Reading an antibody interface with a halobacterial DUF7344 protein

The starting design is an antibody Fv that sits against helices and an adjoining loop of a DUF7344 domain-containing protein from Halobacteria. All structures here are modelled, and all binding effects are predicted from them, not measured.

Target sequence: MMTHSLDACLRLVADQHRRRIIHHLRHEATGATTFDDLVEQIHRRASDSKNGPPQDRDKLAIQFHHTHLPKLADYGVVEFEHTTGTVRYHPDEQVEAVLDSLPGEVSLPNP

Starting design: VH: QITLKESGPTLVKPTQTLTLTCTVSGFSVTNTIIHWIRQPPGKALEWLGVILAGDLKDYNAAFMSRLTITKDNSKNQVVLTMNNMDPVDTATYYCAYFIVEHRVLEYWGQGTLVTVSS VL: DIQMTQSPSSLSASVGDRVTITCKASQDIDYELAWYQQKPGKAPKLLILDASSRKTGVPDRFSGSGYGTDFTFTISSLQPEDIATYFCQQGLSLPLTFGQGTKLEIK

The predicted pose of the binder on its target:
Amino acid sequence: MMTHSLDACLRLVADQHRRRIIHHLRHEATGATTFDDLVEQIHRRASDSKNGPPQDRDKLAIQFHHTHLPKLADYGVVEFEHTTGTVRYHPDEQVEAVLDSLPGEVSLPNP
Amino acid sequence: QITLKESGPTLVKPTQTLTLTCTVSGFSVTNTIIHWIRQPPGKALEWLGVILAGDLKDYNAAFMSRLTITKDNSKNQVVLTMNNMDPVDTATYYCAYFIVEHRVLEYWGQGTLVTVSS
Amino acid sequence: DIQMTQSPSSLSASVGDRVTITCKASQDIDYELAWYQQKPGKAPKLLILDASSRKTGVPDRFSGSGYGTDFTFTISSLQPEDIATYFCQQGLSLPLTFGQGTKLEIK
């Protein structure tokens, strides 16, 4: 359980999808959700946005499963249980402080 | 639109402390990631450090013993302090706005040339 | 630290020529590379991000390519206003590091 460098944190939050995942999870009342719900909620909000073409939901799910959730888990801000599909949030003070330092839309544009 | 402007002395004597101010306009400094970079005459750019909110900052190891970067939210400014200046520190000093998503420096100040000489 | 080696250090070309500049990273940086234009006495101006994406408003004659350690910046048809020094920057890790620059002149 080591404190990550600022550089590692900046690399983690550089990706828009990882910022959106953290934003959603940090506002989830129980600190946990299912993989399917997470993908659904992020996809719905992205589809309502004017920022580029809507992504295919299945392509987004693949990216979350194979890239984004593993990177978040390696950093320690989520636990992803593949068999149950549970995604559990573990707040990290540095990650949240970095996200709060970003302009206007800390992790997601509002619809 | 975001603009940045460096200000401070243009001539500093060896051993003195340099203080440079980056004034941010068009955006709150509290919602910015500001890097300091310098360019010795005719040489490559050198990264000095970065500051985010509060105590979130990092410095180039080569300069960290004499470098301090702080934010003054009330003046919308970022301040660079470098102790024990030497003639080799003669350079143009820039502040720049970092875009996290692409990891690039999108907006730069005009730069200020600091000469370190007796 | 990741070192960026840029070549050539200077280049002279005619209006209309195709110009190519290369950067080599000391380790794999994926696509985390930017290209900047710097005119004398001015701050660098961002042209290319993510190795190949042009910043909004940058003319189509400027392009970038590459992945991993070897990257290329191209001006497809040189214009008089393109006289400048060009730098690459890796964005993979801190400290950010820059190529030494390529000074481009018009014959």

Binder residues are marked HC (heavy chain) or LC (light chain) and numbered sequentially along each chain; unmarked residues belong to the target. In CDR-H2, HC L52 rests on L6 and V98, and HC L56 on A97 and V98. HC F27 meets P103, HC V100 meets L102, and LC L94 lies against D7, hydrogen-bonding to it through its backbone. Each candidate is compared with the working design, the best so far.

Would you estimate that HC N31H + HC R103E improves, impairs, or maintains binding?

Prediction: It likely impairs it greatly. HC N31 in CDR-H1 grazes D100 through P103, and HC R103 in CDR-H3 grazes L10 and R11. The variant, with one charge reversed, cannot be placed reliably on the target, and neither change can be blamed alone.

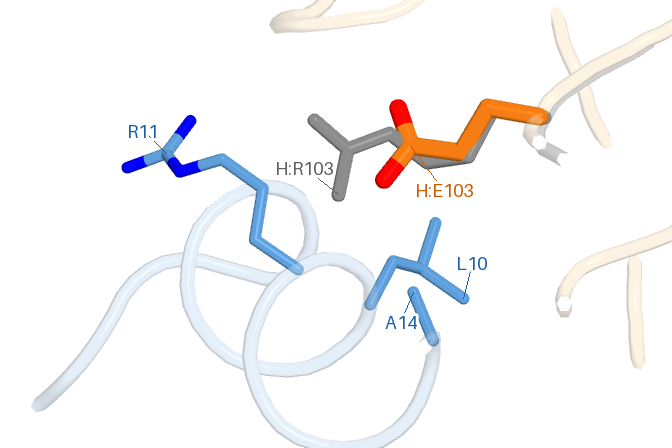
HC R103E beside L10, R11 and A14, with the old side chain gray, the new one orange and target residues blue. Dashes in these pictures mark polar contacts in a single prediction; the description keeps to bonds found in a majority of the models.

Does HC R103Q + HC E106D leave binding intact?

Prediction: No, it impairs binding. Glutamine removes the positive charge near L10 and R11, while aspartate shortens a side chain with no lasting target contact. The resulting pose is too uncertain to explain the decline.

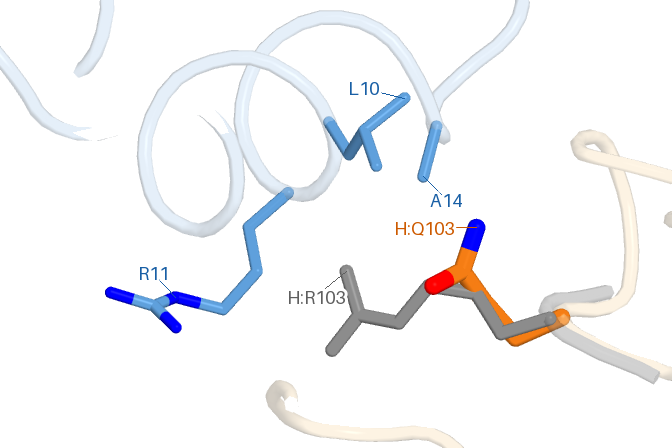
HC R103Q near L10, R11 and A14, overlaid on the earlier design's pose.

Does HC T32I + HC E101L weaken or strengthen association with the target?

Prediction: It weakens it sharply. HC T32 lightly touches S101, and HC E101 brushes A14 and R19. With both made hydrophobic, no dependable pose emerges. Losing an acid near R19 may contribute.

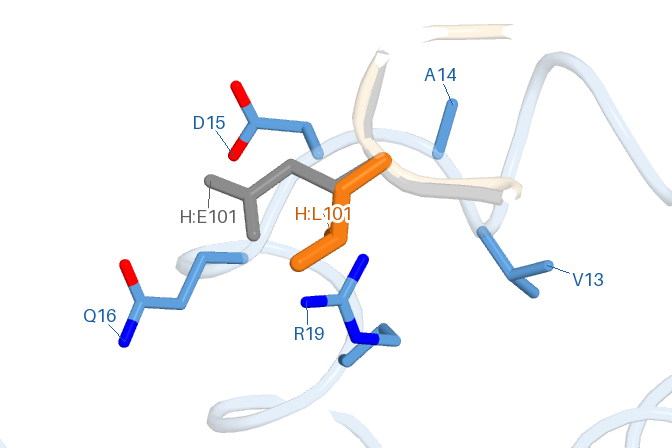
HC E101L near A14, Q16 and R19, overlaid on the earlier design's pose.

Is HC R103Q alone harmful or helpful?

Prediction: Very harmful, apparently. Although the arginine only skims L10 and R11, the variant has no convincing placement. Its charge or reach seems to matter more here than those faint contacts suggest.

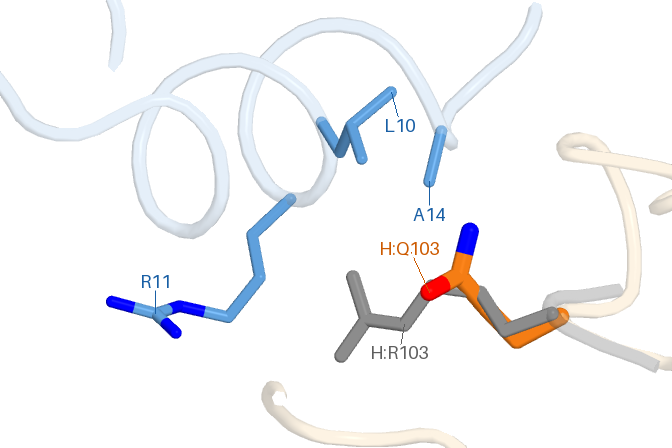
HC R103Q laid onto the earlier design's pose, beside L10, R11 and A14.

Suppose HC E106D + LC E32R were introduced. What would happen to binding?

Prediction: It would likely improve, and this becomes the working design. Neither glutamate has a steady target contact, whereas HC D106 grazes P111 and LC R32, in CDR-L1, grazes A14. HC L52 also gains contact with L10 and S101. The pair may help the Fv settle into place, but their separate contributions are unknown.

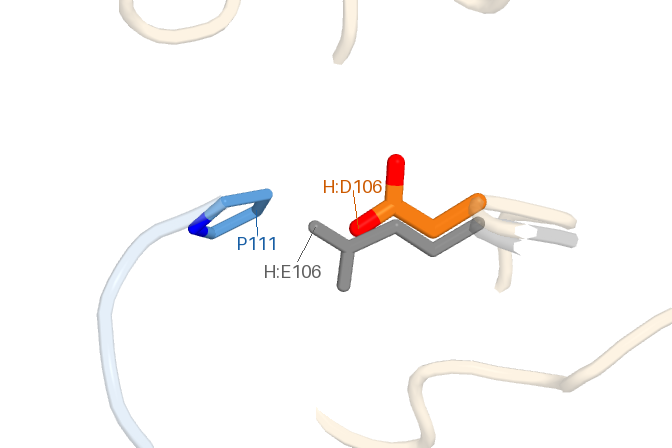
HC E106D beside P111.

If we introduced LC L94R, should we expect the binder to improve?

Prediction: No, expect a steep decline. The CDR-L3 leucine lies against D7 while its backbone bonds to that acid. Arginine looks like a natural partner for aspartate, yet gives no reliable pose, perhaps because it disturbs this close fit.

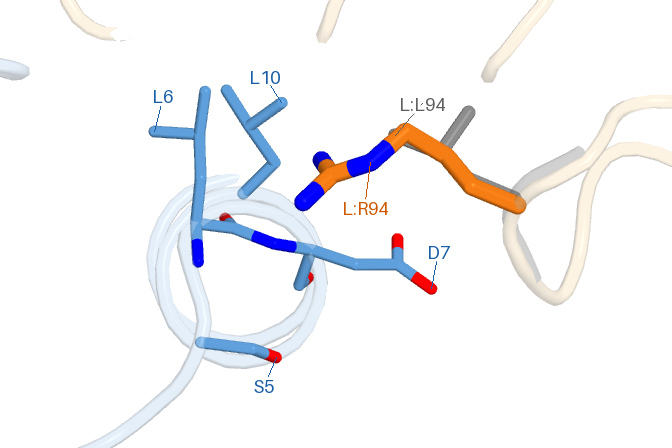
LC L94R near L6, D7 and L10, overlaid on the earlier design's pose.

Would you estimate that HC H102F + HC R103Q improves, impairs, or maintains binding?

Prediction: It likely maintains it, and the pair is not kept. Either ring at HC 102 rests on P111. In the working design, HC R103 forms a salt bridge with D7 and lies against A14 and the like-charged R11. Glutamine instead hydrogen-bonds to the L10 backbone. HC T32 gains a backbone bond with S101, while HC L52 loses L10. New bonds and reduced repulsion may offset the lost bridge, so the cost of glutamine appears to depend on its surroundings.

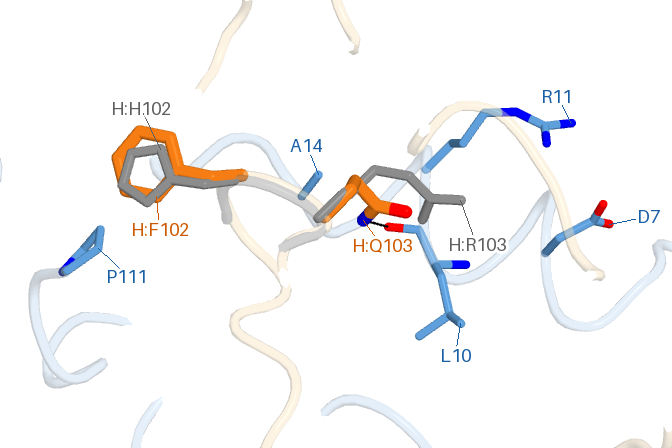
HC H102F + HC R103Q with D7, L10, R11, A14 and P111.

Does LC L94H leave binding intact?

Prediction: No, it impairs it severely. Histidine, like arginine, leaves the placement uncertain. Both results suggest that the fit against D7 suits leucine better than a polar side chain.

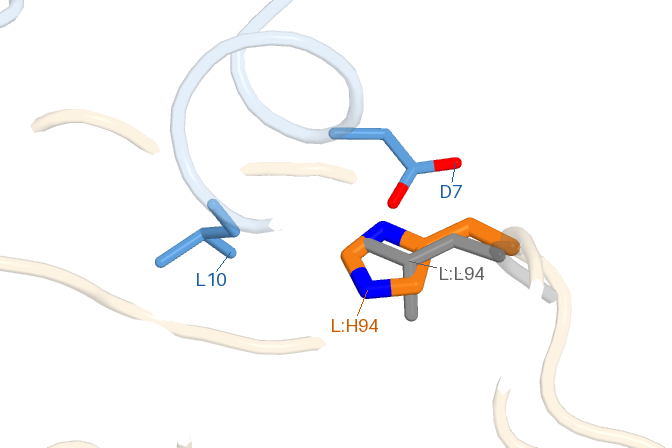
LC L94H near D7 and L10, overlaid on the earlier design's pose.

Does HC L52I weaken or strengthen the association?

Prediction: It strengthens it, and the change is carried forward. Isoleucine keeps L6, L10 and V98 but gives up S101. Nearby, HC L56 trades V98 for L6 and Q94. Branching closer to the backbone may seat CDR-H2 better on this largely hydrophobic helical surface.

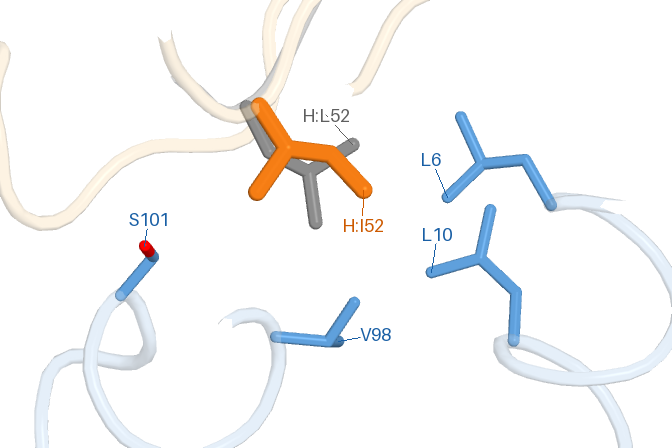
HC L52I among L6, L10, V98 and S101.

Is HC V100L harmful or helpful?

Prediction: Neither, apparently, so valine stays. This CDR-H3 residue nestles among the nonpolar V13, A14, L102 and L108. Leucine also reaches L10, and HC L56 regains V98, but HC I52 loses V98 and HC E101 loses A14. The gains and losses plausibly cancel.

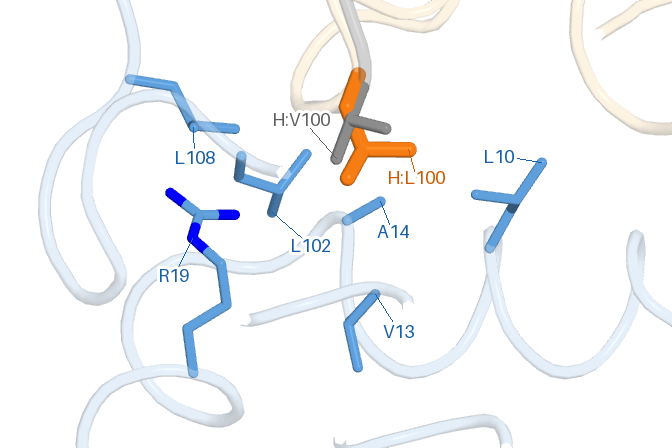
HC V100L among L10, V13, A14, L102 and L108.

Suppose HC A53P + HC K57F were introduced. What would happen to binding?

Prediction: It would probably weaken greatly. Proline presses on S101, which alanine only grazes, while phenylalanine touches L6 as faintly as lysine does. HC D58 and HC R103 gain contacts, but HC I33 loses L102, HC I52 loses L10 and HC L56 loses L6. Reshaping CDR-H2 may sacrifice hydrophobic packing that the new contacts cannot replace.

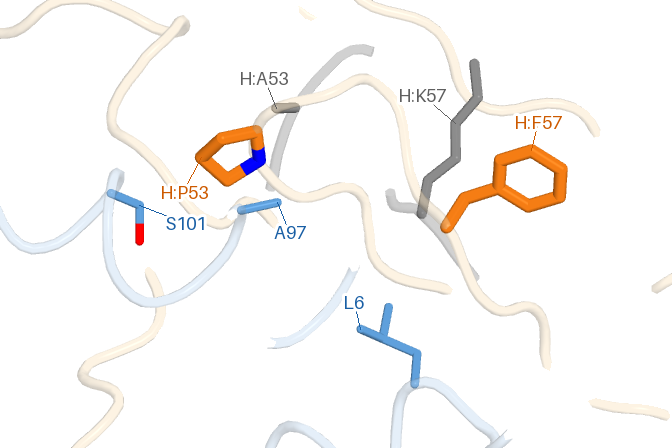
HC A53P + HC K57F with L6, A97 and S101.

If we introduced HC V100M + HC H102I, should we expect improvement?

Prediction: No, expect a large decline. A long, flexible methionine replaces the valine among V13, A14, L102 and L108, and the ring against P111 disappears. Either could upset CDR-H3, but there is no trustworthy pose to show how.

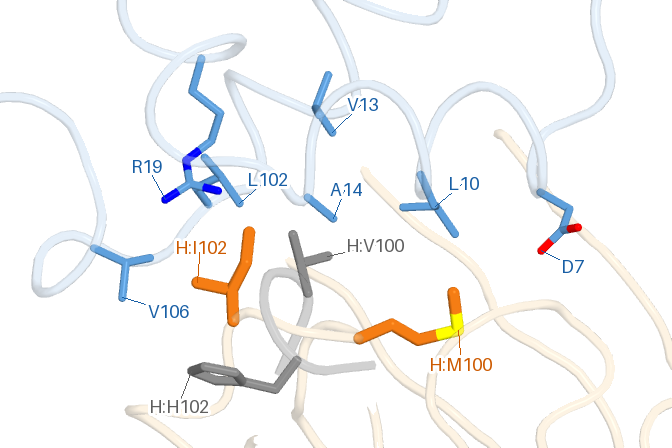
HC V100M + HC H102I with L10, V13, A14 and L102.

Would you estimate that LC L92Y improves, impairs, or maintains binding?

Prediction: It likely maintains it, and leucine stays. This CDR-L3 leucine skims D7 and R11, and tyrosine skims only R11. The position seems too peripheral for the ring to matter.

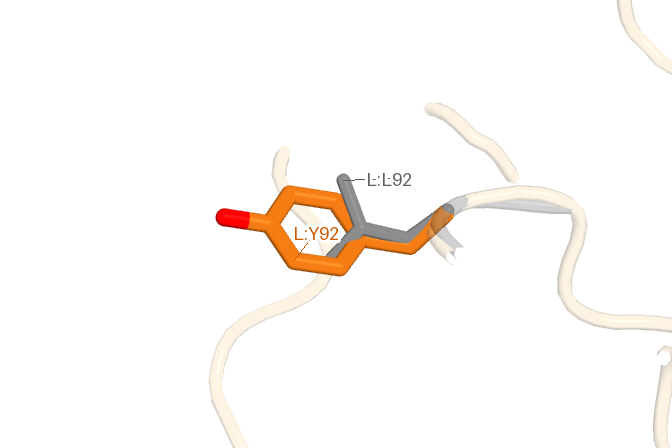
LC L92Y, with no target residue near enough to draw.

Does HC I52L + HC V100L leave binding intact?

Prediction: Yes, essentially untouched, and neither change is kept. HC 52 loses L6 while HC 100 gains L10. HC L56 swaps Q94 for V98, and HC E101 loses A14. Isoleucine's earlier advantage is not evident alongside HC L100, which suggests that these positions, both bordering L10, influence each other.

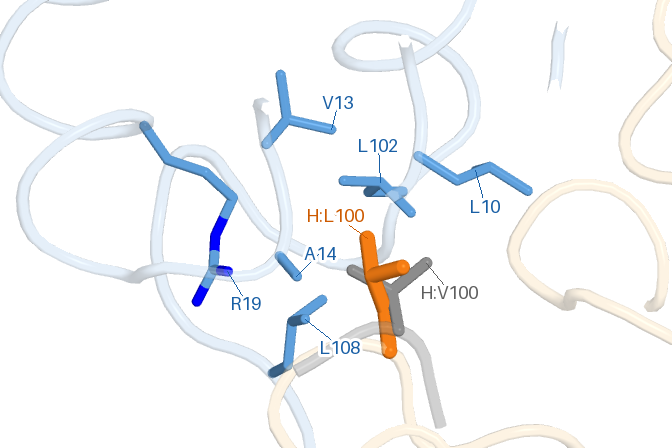
HC V100L beside L10, V13, A14, L102 and L108.

Does HC R103K + LC R32K weaken or strengthen the association?

Prediction: It weakens it greatly, although both charges are preserved. HC K103 keeps the D7 salt bridge and stays near the positive R11, but no longer packs against it. LC K32 loses the light touch on A14, and HC N31 loses P103. Arginine's longer reach and flat tip may matter at one or both sites.

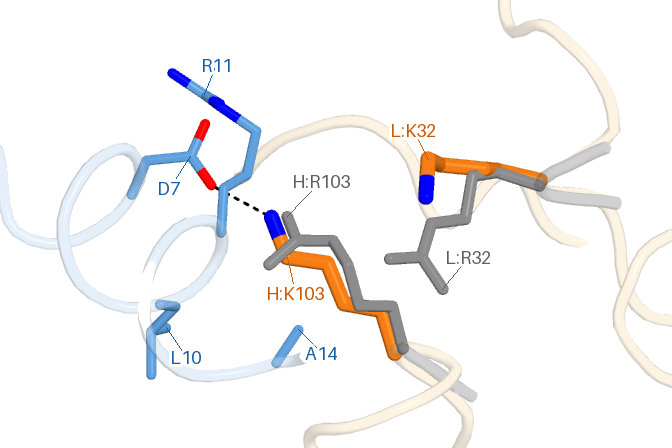
HC R103K + LC R32K with D7, L10, R11 and A14.

Is HC I52V + HC I99F harmful or helpful?

Prediction: Helpful, apparently, and both are kept. In CDR-H3, HC F99 retains isoleucine's contact with P111 and adds L108. The smaller HC V52 holds L6 and V98 but releases L10, and HC L56 loses L6. The ring's broader coverage of the target's nonpolar tail may outweigh those losses, though neither change is tested alone.

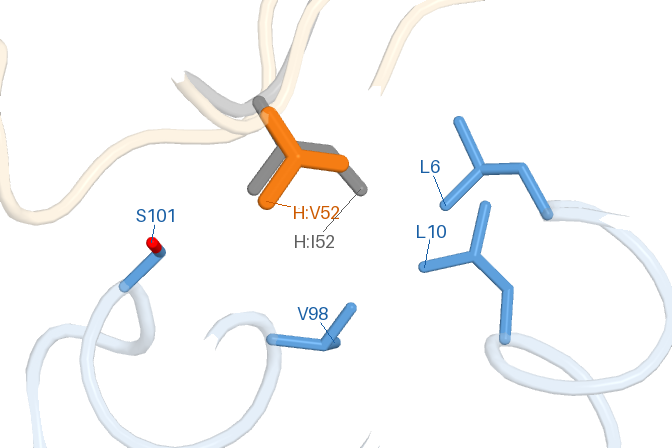
HC I52V among L6, L10, V98 and S101.

This candidate is the best of the series and is predicted to bind far better than the start, from which it differs by HC L52V + HC I99F + HC E106D + LC E32R.

Final design: VH: QITLKESGPTLVKPTQTLTLTCTVSGFSVTNTIIHWIRQPPGKALEWLGVIVAGDLKDYNAAFMSRLTITKDNSKNQVVLTMNNMDPVDTATYYCAYFFVEHRVLDYWGQGTLVTVSS VL: DIQMTQSPSSLSASVGDRVTITCKASQDIDYRLAWYQQKPGKAPKLLILDASSRKTGVPDRFSGSGYGTDFTFTISSLQPEDIATYFCQQGLSLPLTFGQGTKLEIK

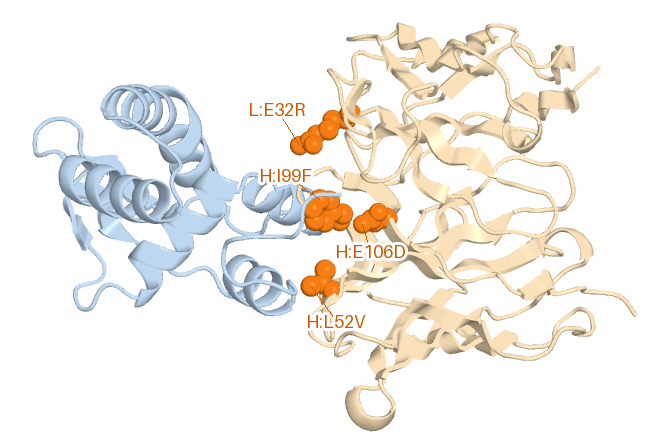
The final complex, with the target pale blue, the binder pale orange and side chains that differ from the start as orange spheres.

The predictions favor compact hydrophobic side chains against this target's helices: isoleucine or valine at HC 52 for L6 and V98, leucine at HC 56 for Q94 and A97, and valine or leucine at HC 100, beside L102. Rings suit the tail, with HC F27 on P103, HC F99 on L108 and P111, and HC H102 on P111. LC L49, LC K55 and LC T56 also gather around that last proline.

The modelled polar anchors are salt bridges from HC R103 to D7 and HC E101 to R19, plus backbone bonds from HC T32 to S101 and LC L94 to D7. HC D106 and LC R32 are favored as a pair. The predictions argue against arginine or histidine at LC 94 and make replacing HC R103 risky, even when it and LC R32 both keep their charge as lysines. They also disfavor HC T32I + HC E101L, HC A53P + HC K57F, and HC V100M + HC H102I, so added hydrophobicity seems useful only where it preserves the existing fit.